The target is a bacterial hemerythrin-like domain-containing protein.

Target sequence: MDVLQLLKAEFRERKSELSALEKPETSDAAKKKILGALNAHLAWESEYLLPELSHIASRGDVLFDKYQQSLSELNTMSRKKGQDDLDLLKAFNSHTFIVEEKILPYMRQKIPTIDREELYHVFADAKQELIATRSASFASH

Starting nanobody, numbered sequentially like the target: DVQLQASGGGSVQAGGSLRLSCVASQNLDDFLLLGWYRQVPGSQRERVALIYGKVILYAGSVEGRFTISRDNAKNSIYLQMNNLKPEDSAVYYCRASGADGYWGQGTQVTVSS

Predicted complex (target, then binder):
Amino acid sequence: MDVLQLLKAEFRERKSELSALEKPETSDAAKKKILGALNAHLAWESEYLLPELSHIASRGDVLFDKYQQSLSELNTMSRKKGQDDLDLLKAFNSHTFIVEEKILPYMRQKIPTIDREELYHVFADAKQELIATRSASFASH
Amino acid sequence: DVQLQASGGGSVQAGGSLRLSCVASQNLDDFLLLGWYRQVPGSQRERVALIYGKVILYAGSVEGRFTISRDNAKNSIYLQMNNLKPEDSAVYYCRASGADGYWGQGTQVTVSS
Repeated sequence: MDVLQLLKAEFRERKSELSALEKPETSDAAKKKILGALNAHLAWESEYLLPELSHIASRGDVLFDKYQQSLSELNTMSRKKGQDDLDLLKAFNSHTFIVEEKILPYMRQKIPTIDREELYHVFADAKQELIATRSASFASH
Repeated sequence: DVQLQASGGGSVQAGGSLRLSCVASQNLDDFLLLGWYRQVPGSQRERVALIYGKVILYAGSVEGRFTISRDNAKNSIYLQMNNLKPEDSAVYYCRASGADGYWGQGTQVTVSS
């Protein structure tokens, strides 16, 4: 099992879920769940994907800088009160494009197959823990 | 270039214990993956235990008997192996991976009935 397939599936699922923010019939409760899932996903990227990319990137790597900046922007937008849902969706779609079209091929080139197989287990376990923790946190608010 | 030196292997009777050590030539914080793998002749190397960031994973066959740990001050990774079985006999390799991946040269563990 390859961490690249896990990442591809995760970003597709988040993008699909987030697209519901375009629909006027989406309830406030559904929007809260969608945003909670996004926050858990962004935390997962920040805690696990970003450090991995930082370790494999060369100094002054433009692609890593773009990824880090895009993730930082999303973390800011997702916490901003009154954030426009369509602007958030657009920012996430742009971020997903960077990941799918640039970051994943970069990881394939830089990370040996044996390490990507271990990363799969690490990232999958971490995702489940973060979803549980973030869901409990949002429920208590 | 990173060097990893594994040691602590040997012969032990079933039920015994061994502690493997792996000394890195640089700070362990330069790596995200720190692990122990093992190989018997004719098979692929298999994961025994790893540390990846904050996560620790074990192979099911060693869970509860083996413990991986690290000591950053000594640039060292350890594998405490308790209740050893003949099936644990193998060459044990440490691995450290960050920007690049590195293997130790291995240390033989032999467990007799």

All structures here are computed, so every effect on binding is a prediction rather than a measurement.

## Round 1: S97→R

Binder S97, in CDR3, hydrogen-bonds to target D115. I'd call S97→R a predicted winner for binding, and it is carried forward in the parent, the best design so far. Arginine packs against D115 and forms salt bridges with both it and target E52. Reaching two acidic side chains probably outweighs a lost hydrogen bond between binder Y37 and target E118.

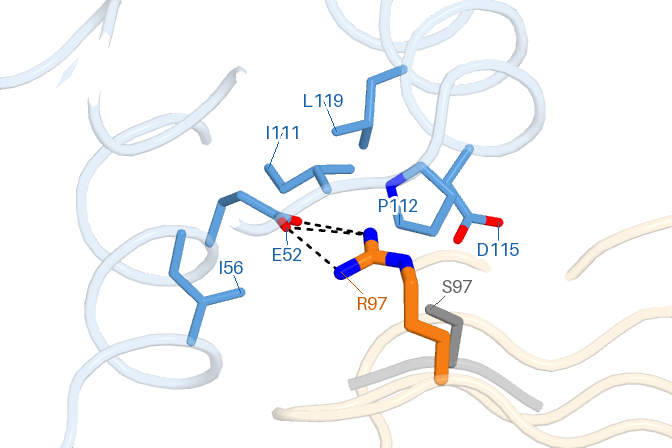
S97→R, with the old side chain in gray, the new one in orange and target residues, including E52 and D115, in blue. The close-ups each come from a single predicted structure, whose polar contacts are dashed; the discussion ignores those that don't recur across predictions.

## Round 2: A99→S

Binder A99, in CDR3, only grazes target H55. Swapping in serine is expected to leave an about equally good binder, so the parent is unchanged. Serine makes the same marginal contact, suggesting that its hydroxyl finds no useful partner.

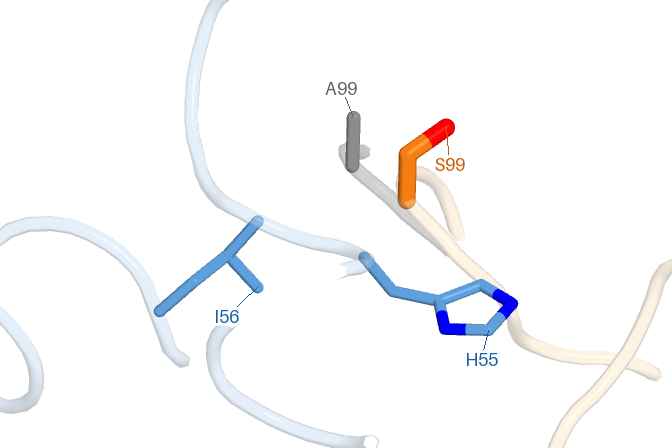
A99→S beside target H55 and I56.

## Round 3: G53→L

Binder G53, in CDR2, has no stable contact with the target. G53→L yields a binder predicted to grip more firmly than the parent, and the mutation is kept. Leucine packs against target Y48 and P51, probably covering nonpolar surface that glycine cannot reach.

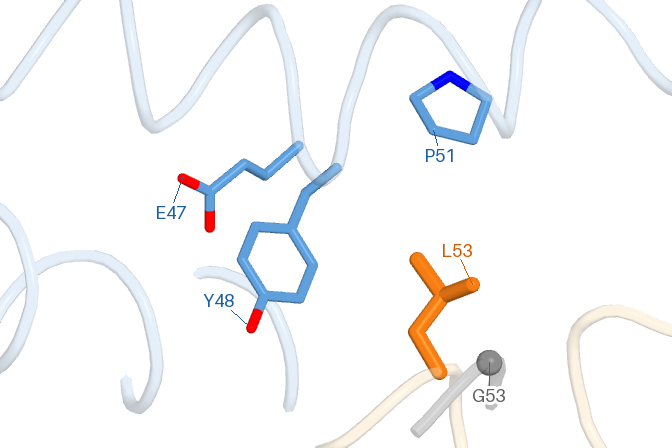
G53→L beside target E47, Y48 and P51.

## Round 4: L32→F and K54→R

Binder L32, in CDR1, lies against target P51, E52 and H55, while K54, in CDR2, forms a salt bridge with target E47. Under L32→F and K54→R, predicted affinity goes down, and neither is kept. Phenylalanine retains the E52 and H55 contacts but loses P51, and arginine has no steady partner despite conserving the charge. Either mutation could be responsible.

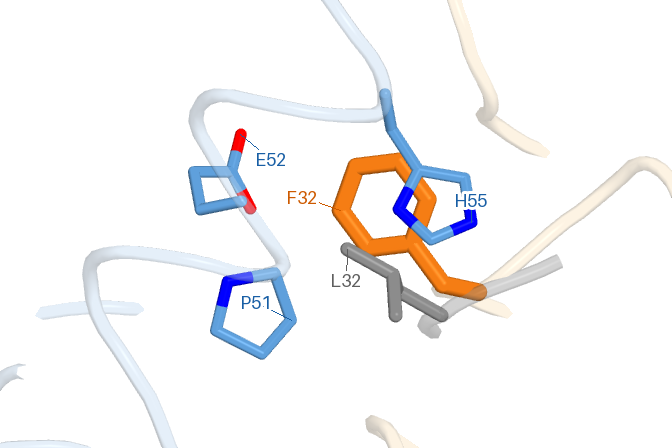
L32→F beside target P51, E52 and H55.

## Round 5: L33→V

Binder L33, in CDR1, lightly brushes target E118. The L33→V change seems to hurt modelled binding and is discarded. The shorter valine makes no stable target contact, although losing so faint an interaction hardly explains the result.

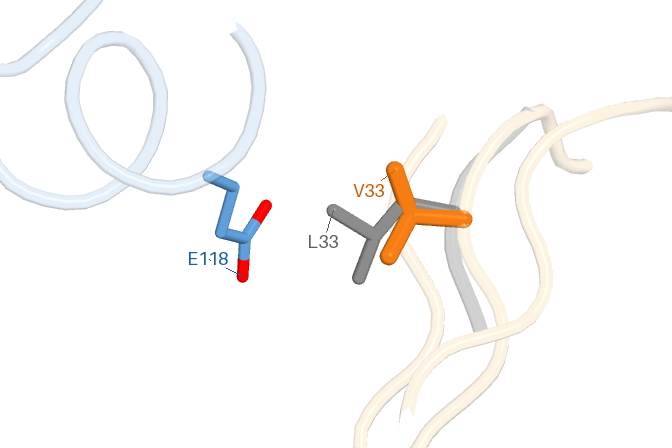
L33→V beside target E118.

## Round 6: L53→E

Binder L53 rests on target Y48 and P51. I'd call L53→E a predicted loser for binding, and leucine stays. Glutamate gives up Y48 and only skims P51. A charged group probably suits this nonpolar patch poorly, and nearby target E47 may repel it.

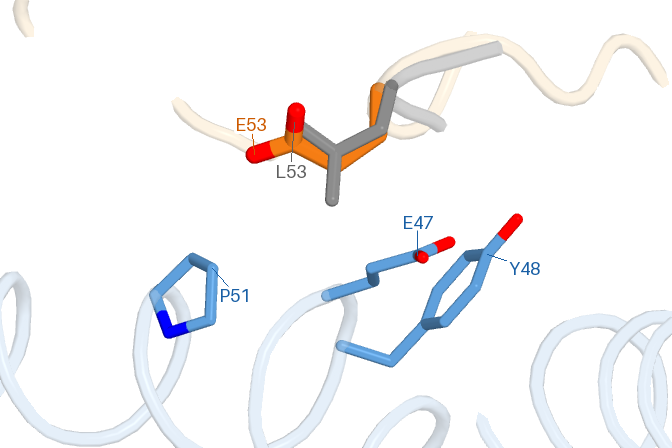
L53→E beside target E47, Y48 and P51.

## Round 7: L32→T and Y52→L

Binder L32 touches target P51, E52 and H55. Binder Y52, in CDR2, packs against target Y48, L119, V122 and F123 and hydrogen-bonds to target E52. Swapping in L32→T and Y52→L is expected to make a stronger binder, and both mutations join the parent.

Threonine now supplies a hydrogen bond to target E52 and packs against it and H55, while leucine contacts target E118, L119 and V122. Among other adjustments, binder D29 gains a backbone hydrogen bond to target H55, and binder K54 loses its salt bridge. The pair may divide polar and nonpolar roles more effectively, but this round cannot separate their contributions.

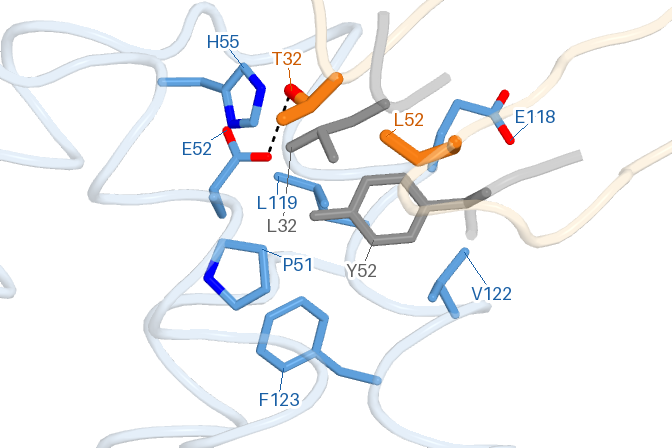
L32→T and Y52→L among target residues including E52, H55, L119 and V122.

## Round 8: D29→N

Binder D29, in CDR1, makes a backbone hydrogen bond to target H55. Under D29→N, computed affinity holds roughly steady, and the parent stands. The bond persists, plausibly because it does not depend on the side chain's charge. Binder K54 regains its salt bridge with target E47, without evident benefit.

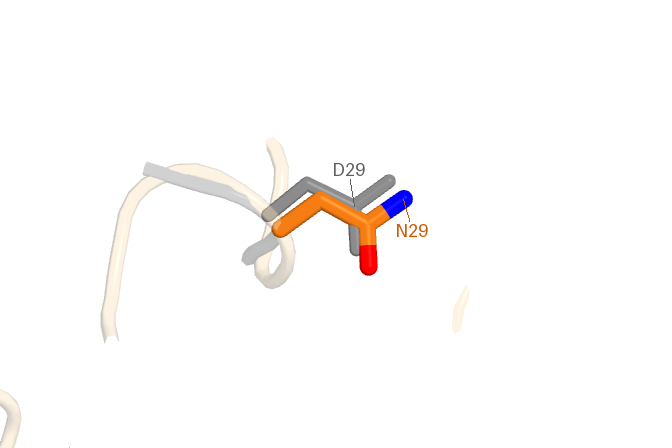
D29→N, with no target residue near enough to be drawn.

## Round 9: L52→Y

Binder L52 contacts target E118, L119 and V122, and L52→Y restores the original tyrosine while retaining binder T32. The change seems to hurt predicted binding badly and is rejected. Tyrosine again hydrogen-bonds to target E52 and packs against L119, V122 and F123.

This reversal isolates position 52 and favors leucine, at least alongside T32. The larger ring may fit less comfortably, or its hydroxyl may compete with threonine for the same carboxylate.

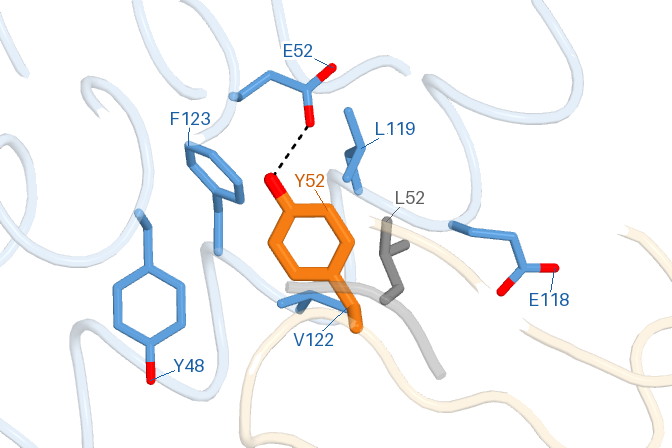
L52→Y among target residues including E52, L119, V122 and F123.

## Round 10: L53→P

In the current parent, binder L53 touches target Y48, P51, E52 and F123. I'd call L53→P a loser by a wide margin for predicted binding, and it is dropped. Proline retains only Y48, the binder shifts on the target, and binder D29 and T32 lose their hydrogen bonds to it. Proline's short reach and constrained backbone may both contribute.

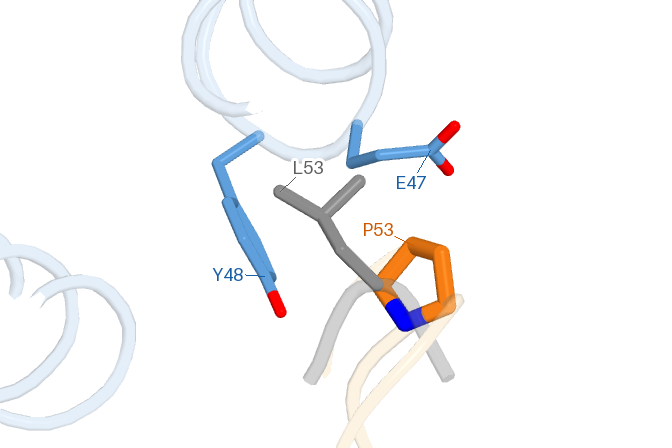
L53→P near target E47 and Y48, with the old binder superimposed on the new pose.

## Round 11: T32→M and G98→M

Binder T32 hydrogen-bonds to target E52 and packs against it and H55, while G98, in CDR3, grazes target H55 and I56. Together, T32→M and G98→M yield a binder predicted to grip far less firmly than the parent, so neither is retained.

M32 adds contact with target P51 but lacks the hydrogen bond, and M98 touches the target no more than glycine does. Binder D29 also loses its backbone bond. Lost polar contacts or crowding in CDR3 could be the cause.

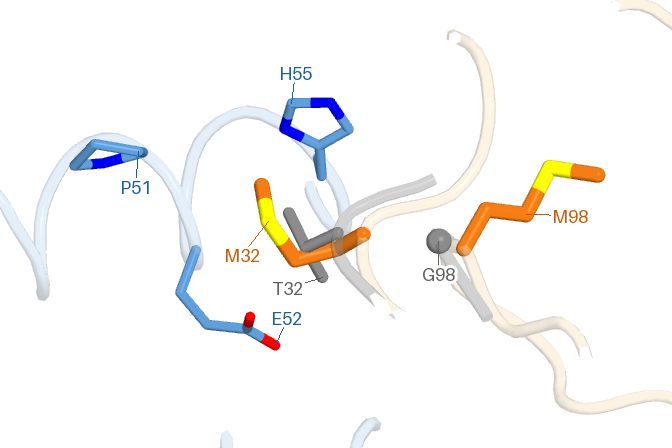
T32→M and G98→M with target P51, E52 and H55.

## Round 12: L57→Y

Binder L57, in CDR2, sits against target V122. Swapping in tyrosine is expected to leave a much weaker binder, and the parent stays. Tyrosine packs against target H121, V122 and D125 and hydrogen-bonds to D125 and the H121 backbone, while binder R97 loses contact with target P112. These mostly richer contacts do not explain the large setback.

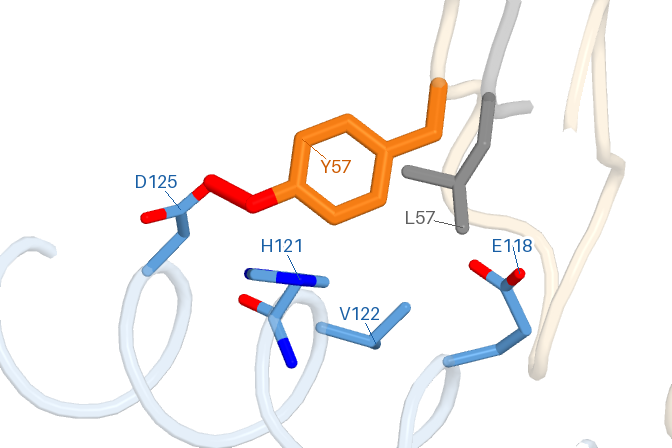
L57→Y beside target E118, H121, V122 and D125.

## Round 13: R97→Y

Binder R97 forms salt bridges with target E52 and D115 and packs against P112 and D115. Under R97→Y, modelled affinity goes down, so arginine remains. Tyrosine hydrogen-bonds to target E52 and touches I56, I111, P112 and D115. Broader packing apparently cannot replace a positive charge between two carboxylates.

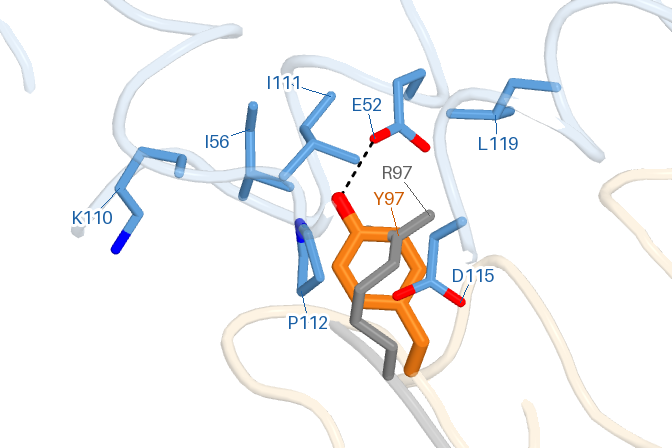
R97→Y among target residues including E52, I56, P112 and D115.

## Round 14: D30→F

Binder D30, in CDR1, makes only glancing contact with target H55. The D30→F change seems to do next to nothing for predicted binding and is not adopted. Phenylalanine is just as peripheral, which may explain why such different side chains are tolerated.

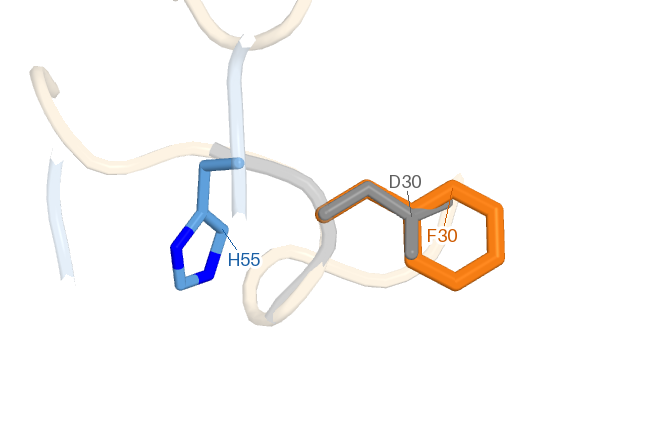
D30→F beside target H55.

## Round 15: L50→F

Binder L50, in CDR2, rests against target E118. I'd call L50→F a heavy loser for computed binding, and it is set aside. Phenylalanine still contacts E118, while binder R97 loses its packing against target P112. The ring may be too bulky, but the contacts alone do not account for so large an effect.

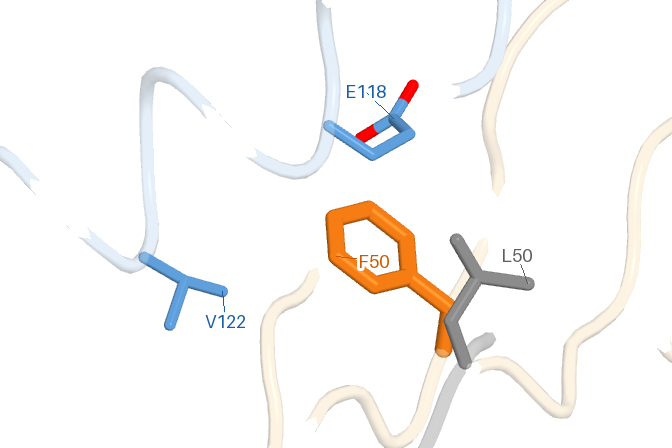
L50→F beside target E118 and V122.

## Round 16: L57→I and G98→R

Binder L57 contacts target V122, and binder G98 brushes target H55 and I56. Swapping in L57→I and G98→R is predicted to leave a far weaker binder, and both are discarded.

Isoleucine keeps the V122 contact, and arginine scarcely engages the target. Binder A99 loses its backbone-to-backbone hydrogen bond with target H55, and binder R97 loses contact with target P112. Replacing glycine may distort CDR3, which would also fit round 11, but neither round tests position 98 alone.

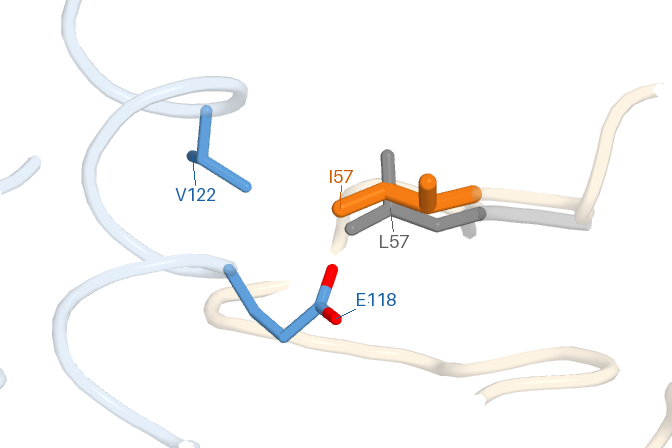
L57→I beside target E118 and V122.

## Round 17: L50→A

Binder L50 packs against target E118. L50→A yields a binder expected to grip less firmly than the parent, and leucine is retained. Alanine has no stable target contact, although binder L33 now packs against E118. Taken with round 15, this suggests that the position needs a medium-sized side chain.

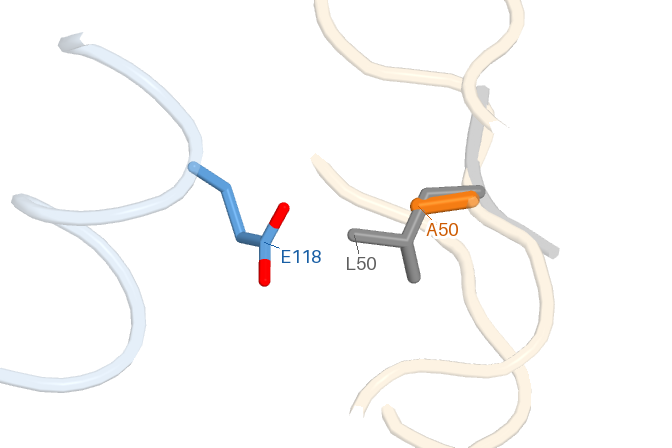
L50→A beside target E118.

## Final design and target preferences

The best design carries L32→T, Y52→L, G53→L and S97→R. It is predicted to bind far better than the starting nanobody, and its interface is modelled with confidence.

Final sequence: DVQLQASGGGSVQAGGSLRLSCVASQNLDDFTLLGWYRQVPGSQRERVALILLKVILYAGSVEGRFTISRDNAKNSIYLQMNNLKPEDSAVYYCRARGADGYWGQGTQVTVSS

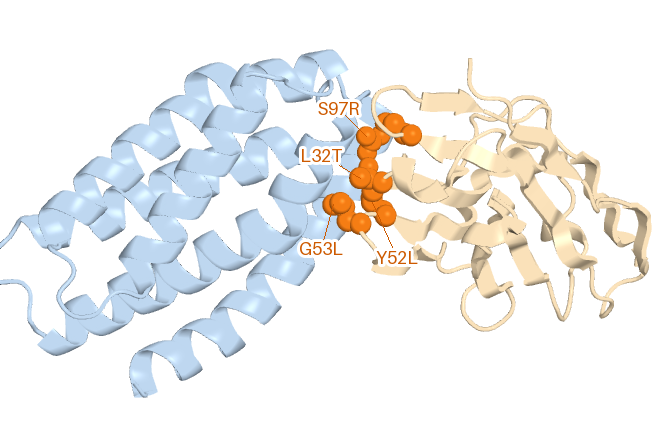
The final complex, with the target in pale blue, the binder in pale orange and the side chains that differ from the start as orange spheres.

The predictions favor positive charge facing the target's acidic residues. Binder R97 bridges target E52 and D115 and outperforms both serine and tyrosine. Binder R95 and framework R47 pair with target D115 and E118, respectively, and framework Y37 and W103 cover target I114, though these four positions are untested.

On the target's helices, the predictions favor medium-sized aliphatic side chains from CDR2: binder L53 against Y48 and P51, L52 against L119 and V122, L50 against E118 and L57 against V122. Binder T32 offers a hydrogen bond to target E52, but its benefit appears only together with binder L52. The substitutions tried at binder positions 29, 30 and 99 matter little.

The models disfavor aromatic rings at binder positions 50, 52 and 57, even where they add contacts, as well as glutamate or proline at 53 and shorter side chains at 33 and 50. Large residues at 32 and replacements for G98 also look best avoided, although that evidence comes only from paired mutations.